Design review of a minibinder against ribonuclease VapC9

The target was the bacterial ribonuclease VapC9.

Target sequence: MNSPVRCVVDASVAIKLFIEQEGSEQAEVLFAKLSTGPDTELYVPELFYAECANVLWQYVRRANYPATDAKASLVRLKALALQRVAIPELVNEALDIAIAHNISAYDACYVELSERLKVPLVTADSKLIRALEGTNYQVLSLTTFPPLNSNG

Starting binder sequence: SRRRRKLRRVKRKLRRRFGNLSPAARRAFERAKKAFDEAKTDQELIEKVMAAFEDALSPLDLIVLRRFLRKELAK

Structure prediction before any mutation:
Amino acid sequence: MNSPVRCVVDASVAIKLFIEQEGSEQAEVLFAKLSTGPDTELYVPELFYAECANVLWQYVRRANYPATDAKASLVRLKALALQRVAIPELVNEALDIAIAHNISAYDACYVELSERLKVPLVTADSKLIRALEGTNYQVLSLTTFPPLNSNG
Amino acid sequence: SRRRRKLRRVKRKLRRRFGNLSPAARRAFERAKKAFDEAKTDQELIEKVMAAFEDALSPLDLIVLRRFLRKELAK
Repeated sequence: MNSPVRCVVDASVAIKLFIEQEGSEQAEVLFAKLSTGPDTELYVPELFYAECANVLWQYVRRANYPATDAKASLVRLKALALQRVAIPELVNEALDIAIAHNISAYDACYVELSERLKVPLVTADSKLIRALEGTNYQVLSLTTFPPLNSNG
Repeated sequence: SRRRRKLRRVKRKLRRRFGNLSPAARRAFERAKKAFDEAKTDQELIEKVMAAFEDALSPLDLIVLRRFLRKELAK
């Protein structure tokens, strides 16, 4: 129940904290481990923050999400104790991954970080999951991410 | 009225989920109760409740609180 969690998370997961959608409860439980689970480490490449801002901006633009809510959400996201990794440290290997698997270099930064740290990438992006099916990369869906409440 | 019943439901759920997390959160809920009587719009209510809880909840709980309020008020 209180097992430490070490994983990479992406913007598709984090947006579920701000915007109610399928997987919001799983995202909440995952991020809550930062305060309740000893040795929990959630990692992001620094690009993560720009991606979250972009997703929030799209909700403001297209779904009438209040701009004040979007700004407040981003400020609070920055206050979470996430482990950040600078993009220049990742990009060479990320480019190799992007070429090999036909995914964006942006997504490949997350995959490389996961590989380097030997921890899973937890994502809600089904296209990314499908693109990496059959590979040895540890890519897990947030909505099927076990075990959030298992006694394993 | 229908709005009054909705606000009573949201206030009850707010207390249950956020207002009992700590003594500070309980005091924040007591402050927030006034917003349910005073606010004229859902956005004003959200802003007032968020302000009441600002110093009583973790950053994550504040994120979740805003999402919760928007969801419950949209019902």

All structures and binding effects described here came from a prediction model, not from laboratory measurement.

Changing binder Glu47 to Tyr and Ile63 to Gln seemed to diminish predicted affinity sharply against the starting design, which served as the reference. Glu47, in helix 3, had sat near the like-charged target Asp69, while Ile63, in helix 4, had nestled among target Leu17, Phe18, Arg76 and Leu80. The mutant could not be placed reliably. A polar amide may suit that largely hydrophobic pocket poorly, though the two changes were not separated.

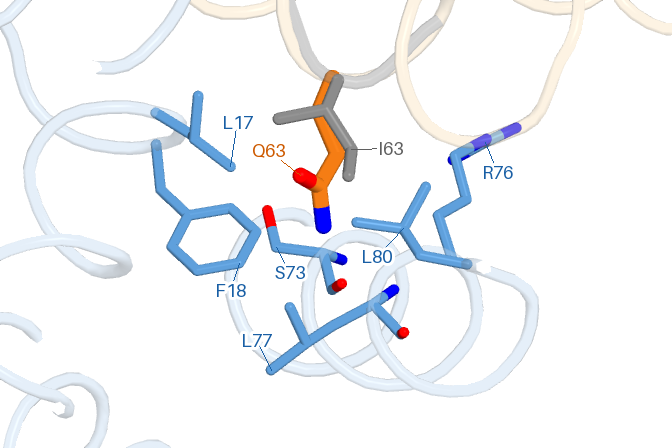
Ile63 to Gln, overlaid on the reference pose, with the old side chain gray, the new one orange, and target residues including Leu17, Phe18 and Leu80 blue. The close-ups each come from a single predicted structure, whose polar contacts are dashed; the text follows the consensus of the predictions, so the two can differ.

The binder with Gln43 to Met and Ile63 to Leu was predicted to underperform the reference badly. Met43, in helix 3, still touched target Pro66 but could not keep glutamine's hydrogen bond to target Asp69. Leu63 retained target Phe18 and Arg76 and reached Ser73, but left Leu17 and Leu80. Either loss could have mattered.

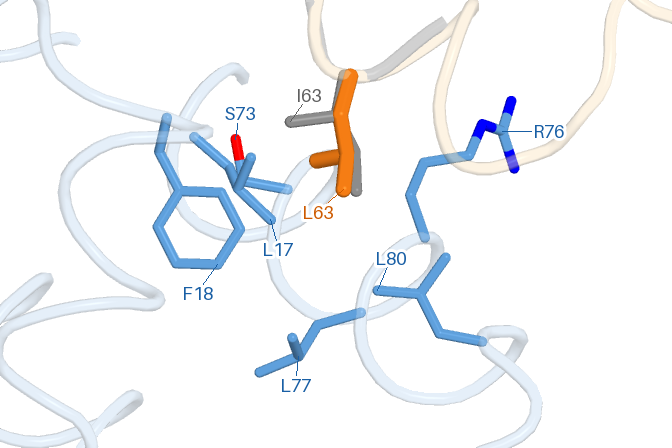
Ile63 to Leu beside target Leu17, Phe18, Ser73, Arg76 and Leu80.

With Ile63 changed to Phe and Arg67 to Val, the binder was expected to bind far worse. Arg67, in helix 4, had hydrogen-bonded to the backbone of target Lys16 and Leu17 and formed salt bridges with target Glu20 and Glu28. Valine can do neither with its side chain, and phenylalanine may have crowded the pocket, but no dependable pose emerged to show this.

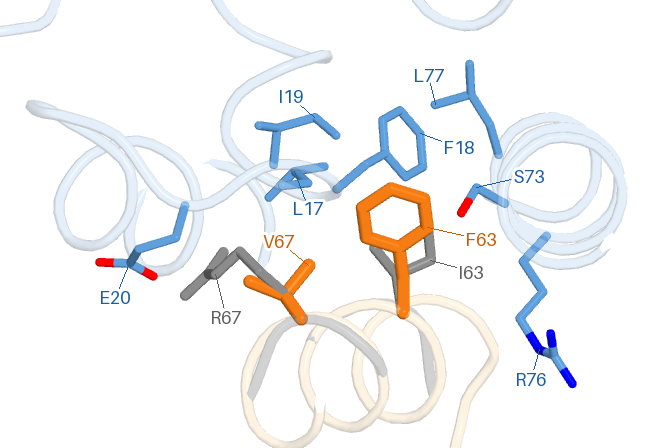
Ile63 to Phe and Arg67 to Val, overlaid on the reference pose near target Leu17, Phe18 and Glu20.

Given Glu54 to Tyr and Val64 to Tyr, the model expected greatly diminished binding. Glu54, in helix 3, had paired with target Arg76, and Val64, in helix 4, had rested against target Glu28. The mutant's placement was uncertain, so the missing charge and added bulk were only possible causes.

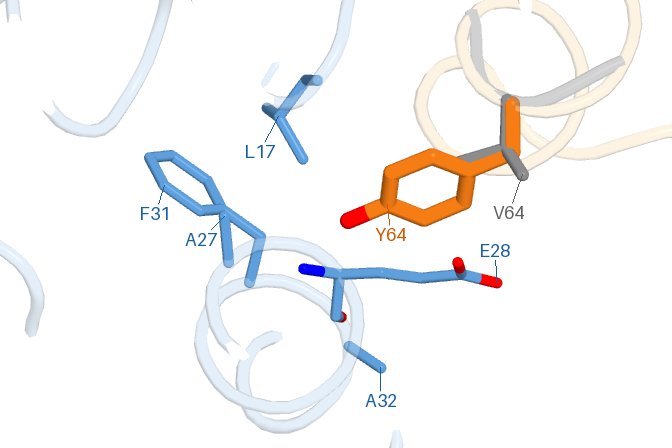
Val64 to Tyr, overlaid on the reference pose near target Glu28, Phe31 and Ala32.

In the mutant with Val64 to Gln and Arg70 to Tyr, predicted recognition was poorer than in the reference. Gln64 kept the contact with target Glu28. In helix 4, Tyr70 replaced arginine's salt bridge to target Asp69 with a hydrogen bond and lost touch with target Tyr65 and Pro66. Binder Arg66 picked up target Tyr65, but binder Leu60 slipped off target Leu17. The weaker pairing with the aspartate plausibly contributed.

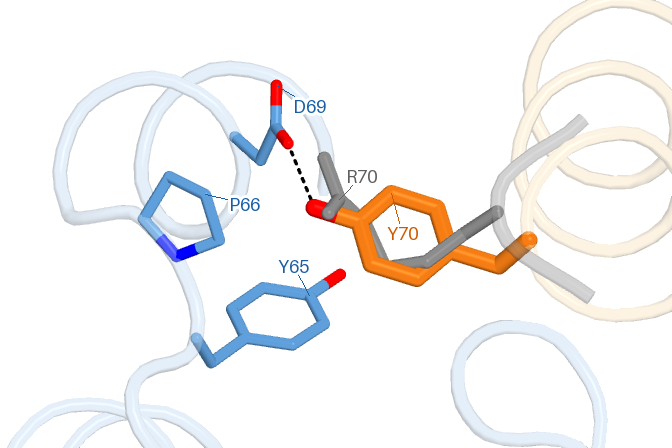
Arg70 to Tyr beside target Tyr65, Pro66 and Asp69.

Changing binder Arg66 to Pro seemed to enhance predicted affinity. This helix 4 arginine had formed a salt bridge with target Asp69, but also lay near the positive target Arg76. Proline made no lasting contact, and binder Gln43 lost its hydrogen bond to the same aspartate. Since proline also tends to strain helices, relief of charge repulsion was the likeliest explanation. This mutant became the reference.

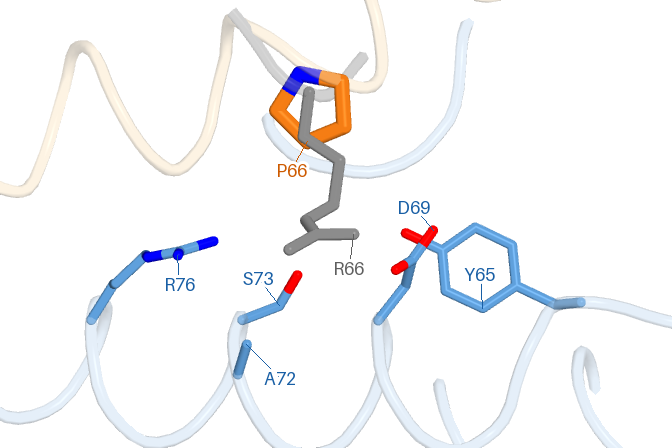
Binder Arg66 to Pro near target Tyr65, Asp69, Ser73 and Arg76.

The binder with Leu60 to Arg was predicted to fall far short of the new reference. Leu60, in helix 4, had covered target Leu17, Phe31 and Ala32. Arginine kept the latter two and hydrogen-bonded to the backbone of target Glu28, but gave up the leucine contact. That bond apparently could not repay poorer coverage of a hydrophobic patch.

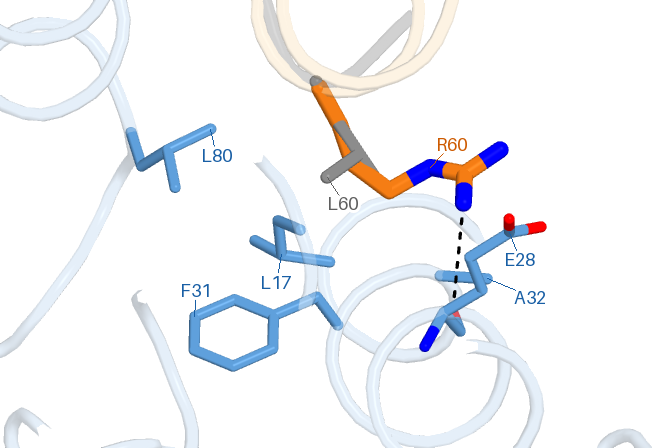
Leu60 to Arg beside target Leu17, Glu28, Phe31 and Ala32.

If binder Arg17 became His and Glu54 became Arg, the model indicated, binding would be worse. Arg17, in helix 1, had formed a salt bridge with target Glu28, as Glu54 had with target Arg76. Neither replacement held a stable contact, suggesting that at least one of these charge pairs was useful.

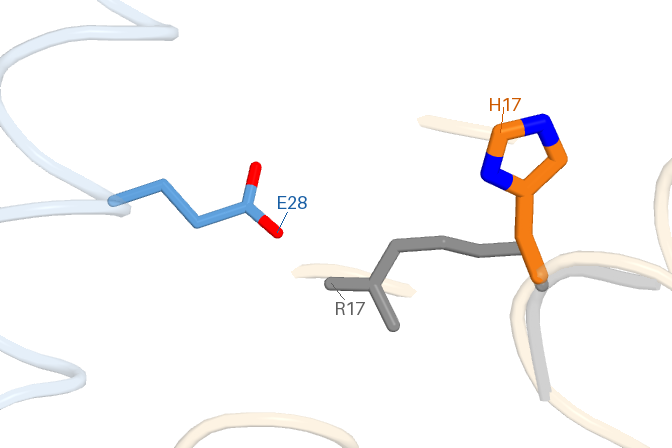
Binder Arg17 to His near target Glu28.

Given Pro59 to Val, the model expected essentially unaltered binding. In helix 4, proline had touched only target Ala79, whereas valine also reached target Arg76 and Leu80. The extra contact brought no evident benefit, and Pro59 was retained.

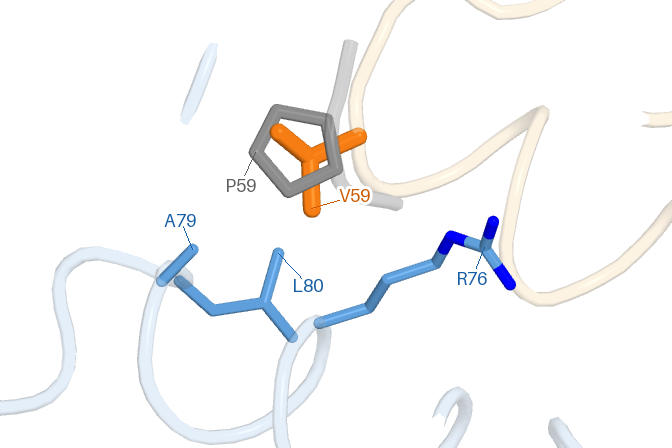
Pro59 to Val beside target Arg76, Ala79 and Leu80.

In the mutant with Glu54 to Asp and Lys71 to His, predicted recognition was about equal to that of the reference. The shorter Asp54 preserved the salt bridge with target Arg76. His71, in helix 4, still lay against target Glu20 without lysine's salt bridge, suggesting that this pairing was dispensable. Neither change was kept.

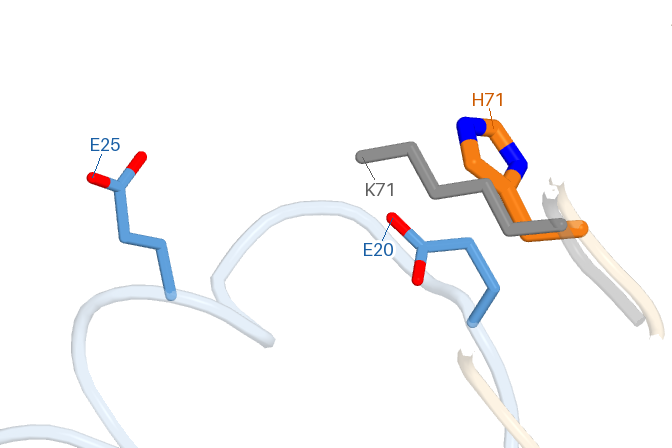
Lys71 to His near target Glu20 and Glu25.

Changing Arg67 to His seemed to diminish predicted affinity severely. The arginine had lain along target Phe18, Ile19 and Glu20 while bonding to the target's backbone and glutamates. No reliable pose was found with histidine, which is shorter and mostly neutral. Made alone, this change marked Arg67 as an anchor, probably through both reach and charge.

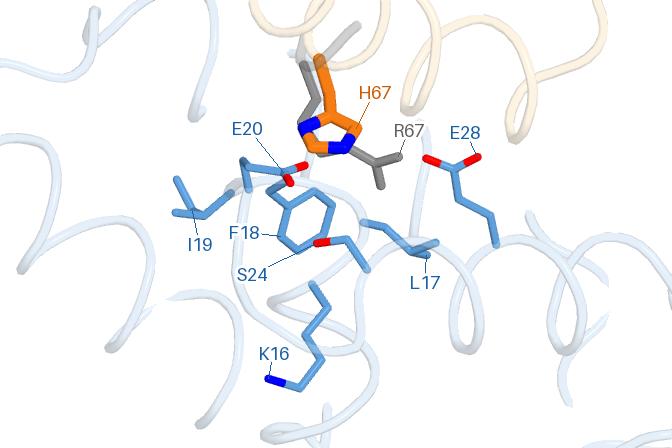
Arg67 to His near target Lys16, Leu17, Glu20 and Glu28.

The binder with Leu62 to Lys and Ile63 to Leu was predicted to underperform the reference. Lys62, in helix 4, touched target Arg76 as leucine had, but brought a positive charge to it. Leu63 kept most of the pocket, again gaining target Ser73 and losing Leu80. Charge or altered fit could have been responsible.

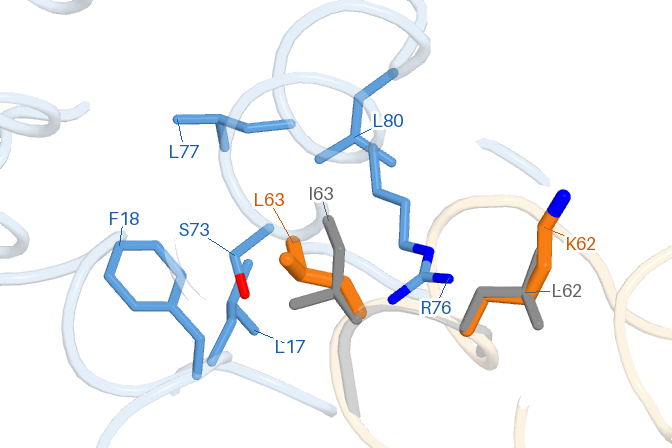
Ile63 to Leu and Leu62 to Lys near target Phe18, Ser73, Arg76 and Leu80.

With Leu60 changed to Met and Leu62 to Lys, the binder was expected to bind much worse. Met60 kept target Phe31 but traded Leu17 and Ala32 for Glu28, while Lys62 again lay against target Arg76. Both replacements tried for binder Leu60 thus lost target Leu17, hinting that leucine's shape mattered, although here the lysine may have shared the blame.

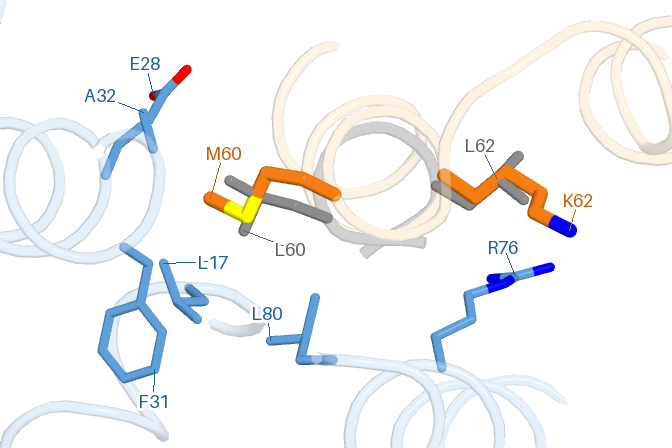
Leu60 to Met and Leu62 to Lys near target Leu17, Phe31, Ala32 and Arg76.

Given Ile63 to Trp, the model expected drastically diminished binding. In the reference, isoleucine had fitted among target Leu17, Phe18, Arg76, Leu77 and Leu80. The mutant had no trustworthy placement. The indole was probably too large, consistent with the earlier mutant containing Phe63.

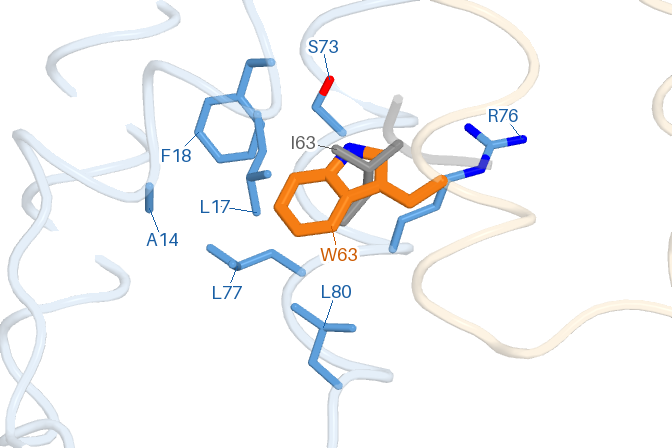
Ile63 to Trp near target Leu17, Phe18, Leu77 and Leu80.

In the mutant with Arg70 to Tyr and Lys71 to Glu, predicted recognition was far poorer than in the reference. Tyr70 touched target Pro66 but again offered target Asp69 a hydrogen bond in place of a salt bridge. Glu71 put a negative charge beside target Glu20. Histidine had been tolerated there, so repulsion may have cost more than the lost lysine pairing.

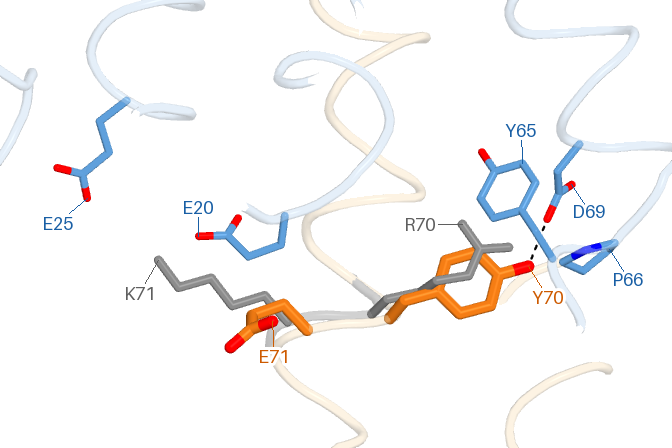
Arg70 to Tyr and Lys71 to Glu near target Glu20, Tyr65, Pro66 and Asp69.

Changing binder Leu45 to Val and Pro66 to Gln seemed to enhance predicted affinity. Position 45, in helix 3, made no persistent target contact with either residue. Unlike proline, Gln66 hydrogen-bonded to target Tyr65, Ser73 and Arg76 and to the backbone of Asp69. Binder Gln43 also regained its bond to that aspartate. The neutral amide plausibly satisfied this polar site without arginine's repulsion, though Val45 could have helped indirectly. Both changes entered the reference.

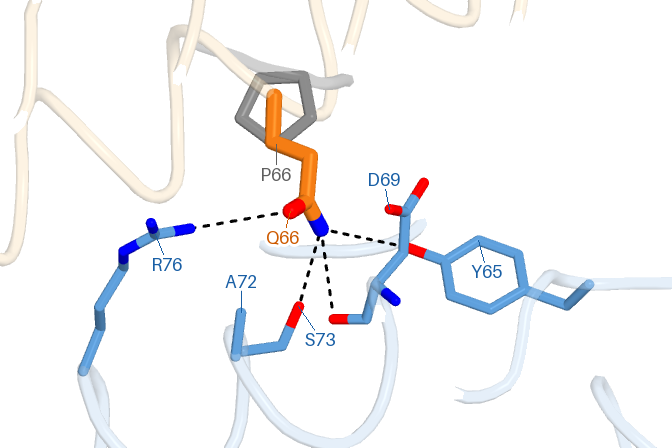
Binder Pro66 to Gln beside target Tyr65, Asp69, Ser73 and Arg76.

The binder with Gln66 to Leu and Arg67 to Met was predicted to trail this reference by a wide margin. Leu66 touched target Asp69 but made none of glutamine's hydrogen bonds. Met67 followed arginine's path along target Phe18 through Glu20 without its backbone bonds or salt bridges. Filling the space was apparently insufficient without the polar groups.

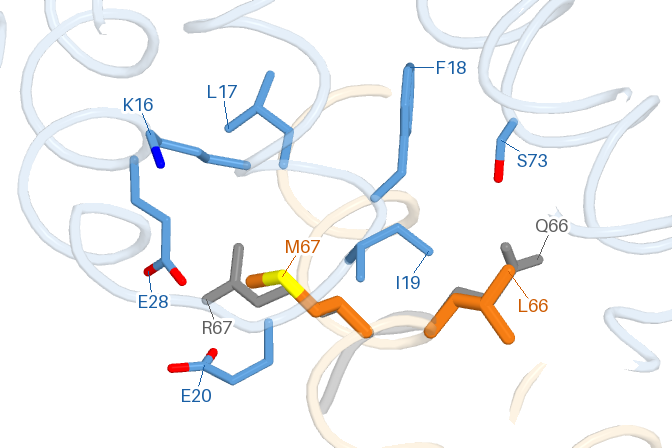
Arg67 to Met and Gln66 to Leu near target Leu17, Phe18, Glu20, Glu28 and Ser73.

If Gln43 became Glu and Met50 became Trp, the model indicated, binding would be far worse. Glu43 lost hold of target Pro66 and Asp69, perhaps repelled by the aspartate. In helix 3, Trp50 leaned on target Arg76, which methionine had only grazed, and binder Gln66 lost its hydrogen bond to that arginine. Either change could have disturbed the polar network.

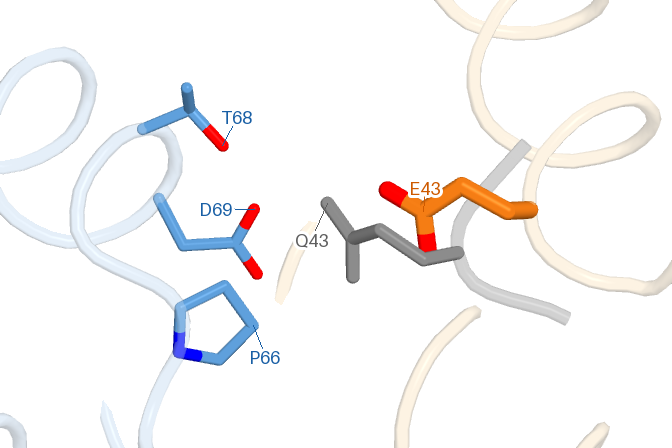
Gln43 to Glu near target Pro66, Thr68 and Asp69.

Given Leu62 to Val and Arg70 to Leu, the model expected strongly diminished binding. Val62 still touched target Arg76. Leu70 lay against target Tyr65, Pro66 and Asp69 but could form no salt bridge. Every mutant lacking Arg70 fared worse, which suggested that its charge mattered, although each carried a second change.

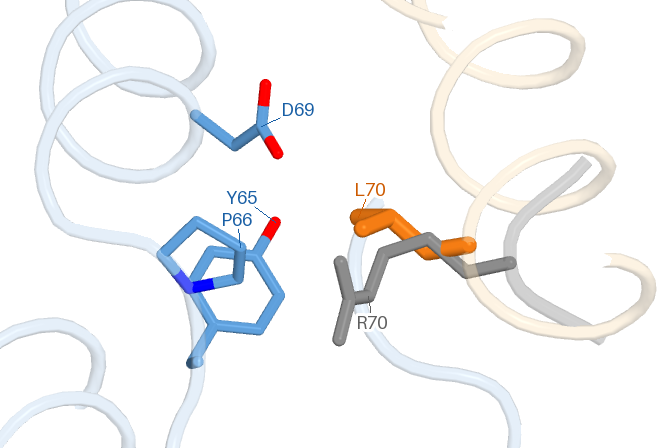
Arg70 to Leu beside target Tyr65, Pro66 and Asp69.

The best design differed from the start by Leu45 to Val and Arg66 to Gln. It was predicted to bind far better than the starting binder, with a confidently modelled interface.

Final binder sequence: SRRRRKLRRVKRKLRRRFGNLSPAARRAFERAKKAFDEAKTDQEVIEKVMAAFEDALSPLDLIVLQRFLRKELAK

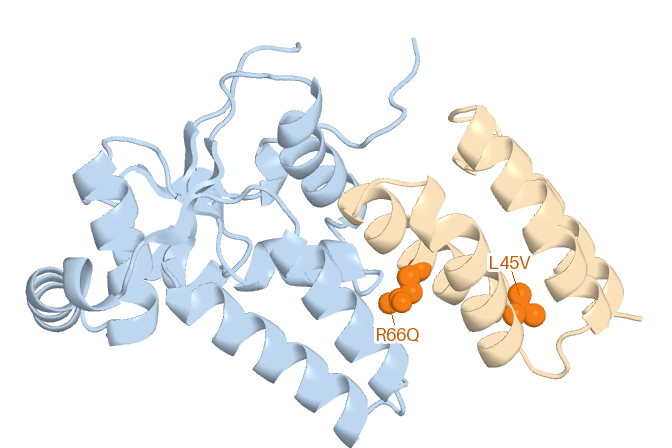
The final complex, with the target pale blue, the binder pale orange, and side chains that differ from the start shown as orange spheres.

The predictions favored an interface carried by helix 4, with Leu60 and Ile63 on the hydrophobic surface around target Leu17, Phe18 and Phe31, and Arg67 reaching the target's backbone, Glu20 and Glu28. Single changes supported these three binder positions, arguing against charge at 60, a large ring at 63 and a shorter, mostly neutral residue at 67. At binder position 66, removing arginine helped, and the best design used a neutral side chain able to hydrogen-bond.

Less directly, paired changes favored keeping binder Gln43 and Arg70 against target Asp69, binder Arg17 against target Glu28, Val64 beside that glutamate, and an acid at 54 and leucine at 62 against target Arg76. Binder positions 59 and 71 tolerated valine and histidine, respectively. Overall, the model disfavored positive charge beside target Arg76, acids beside target Glu20 or Asp69, and hydrophobic substitutes for the arginines at binder positions 67 and 70.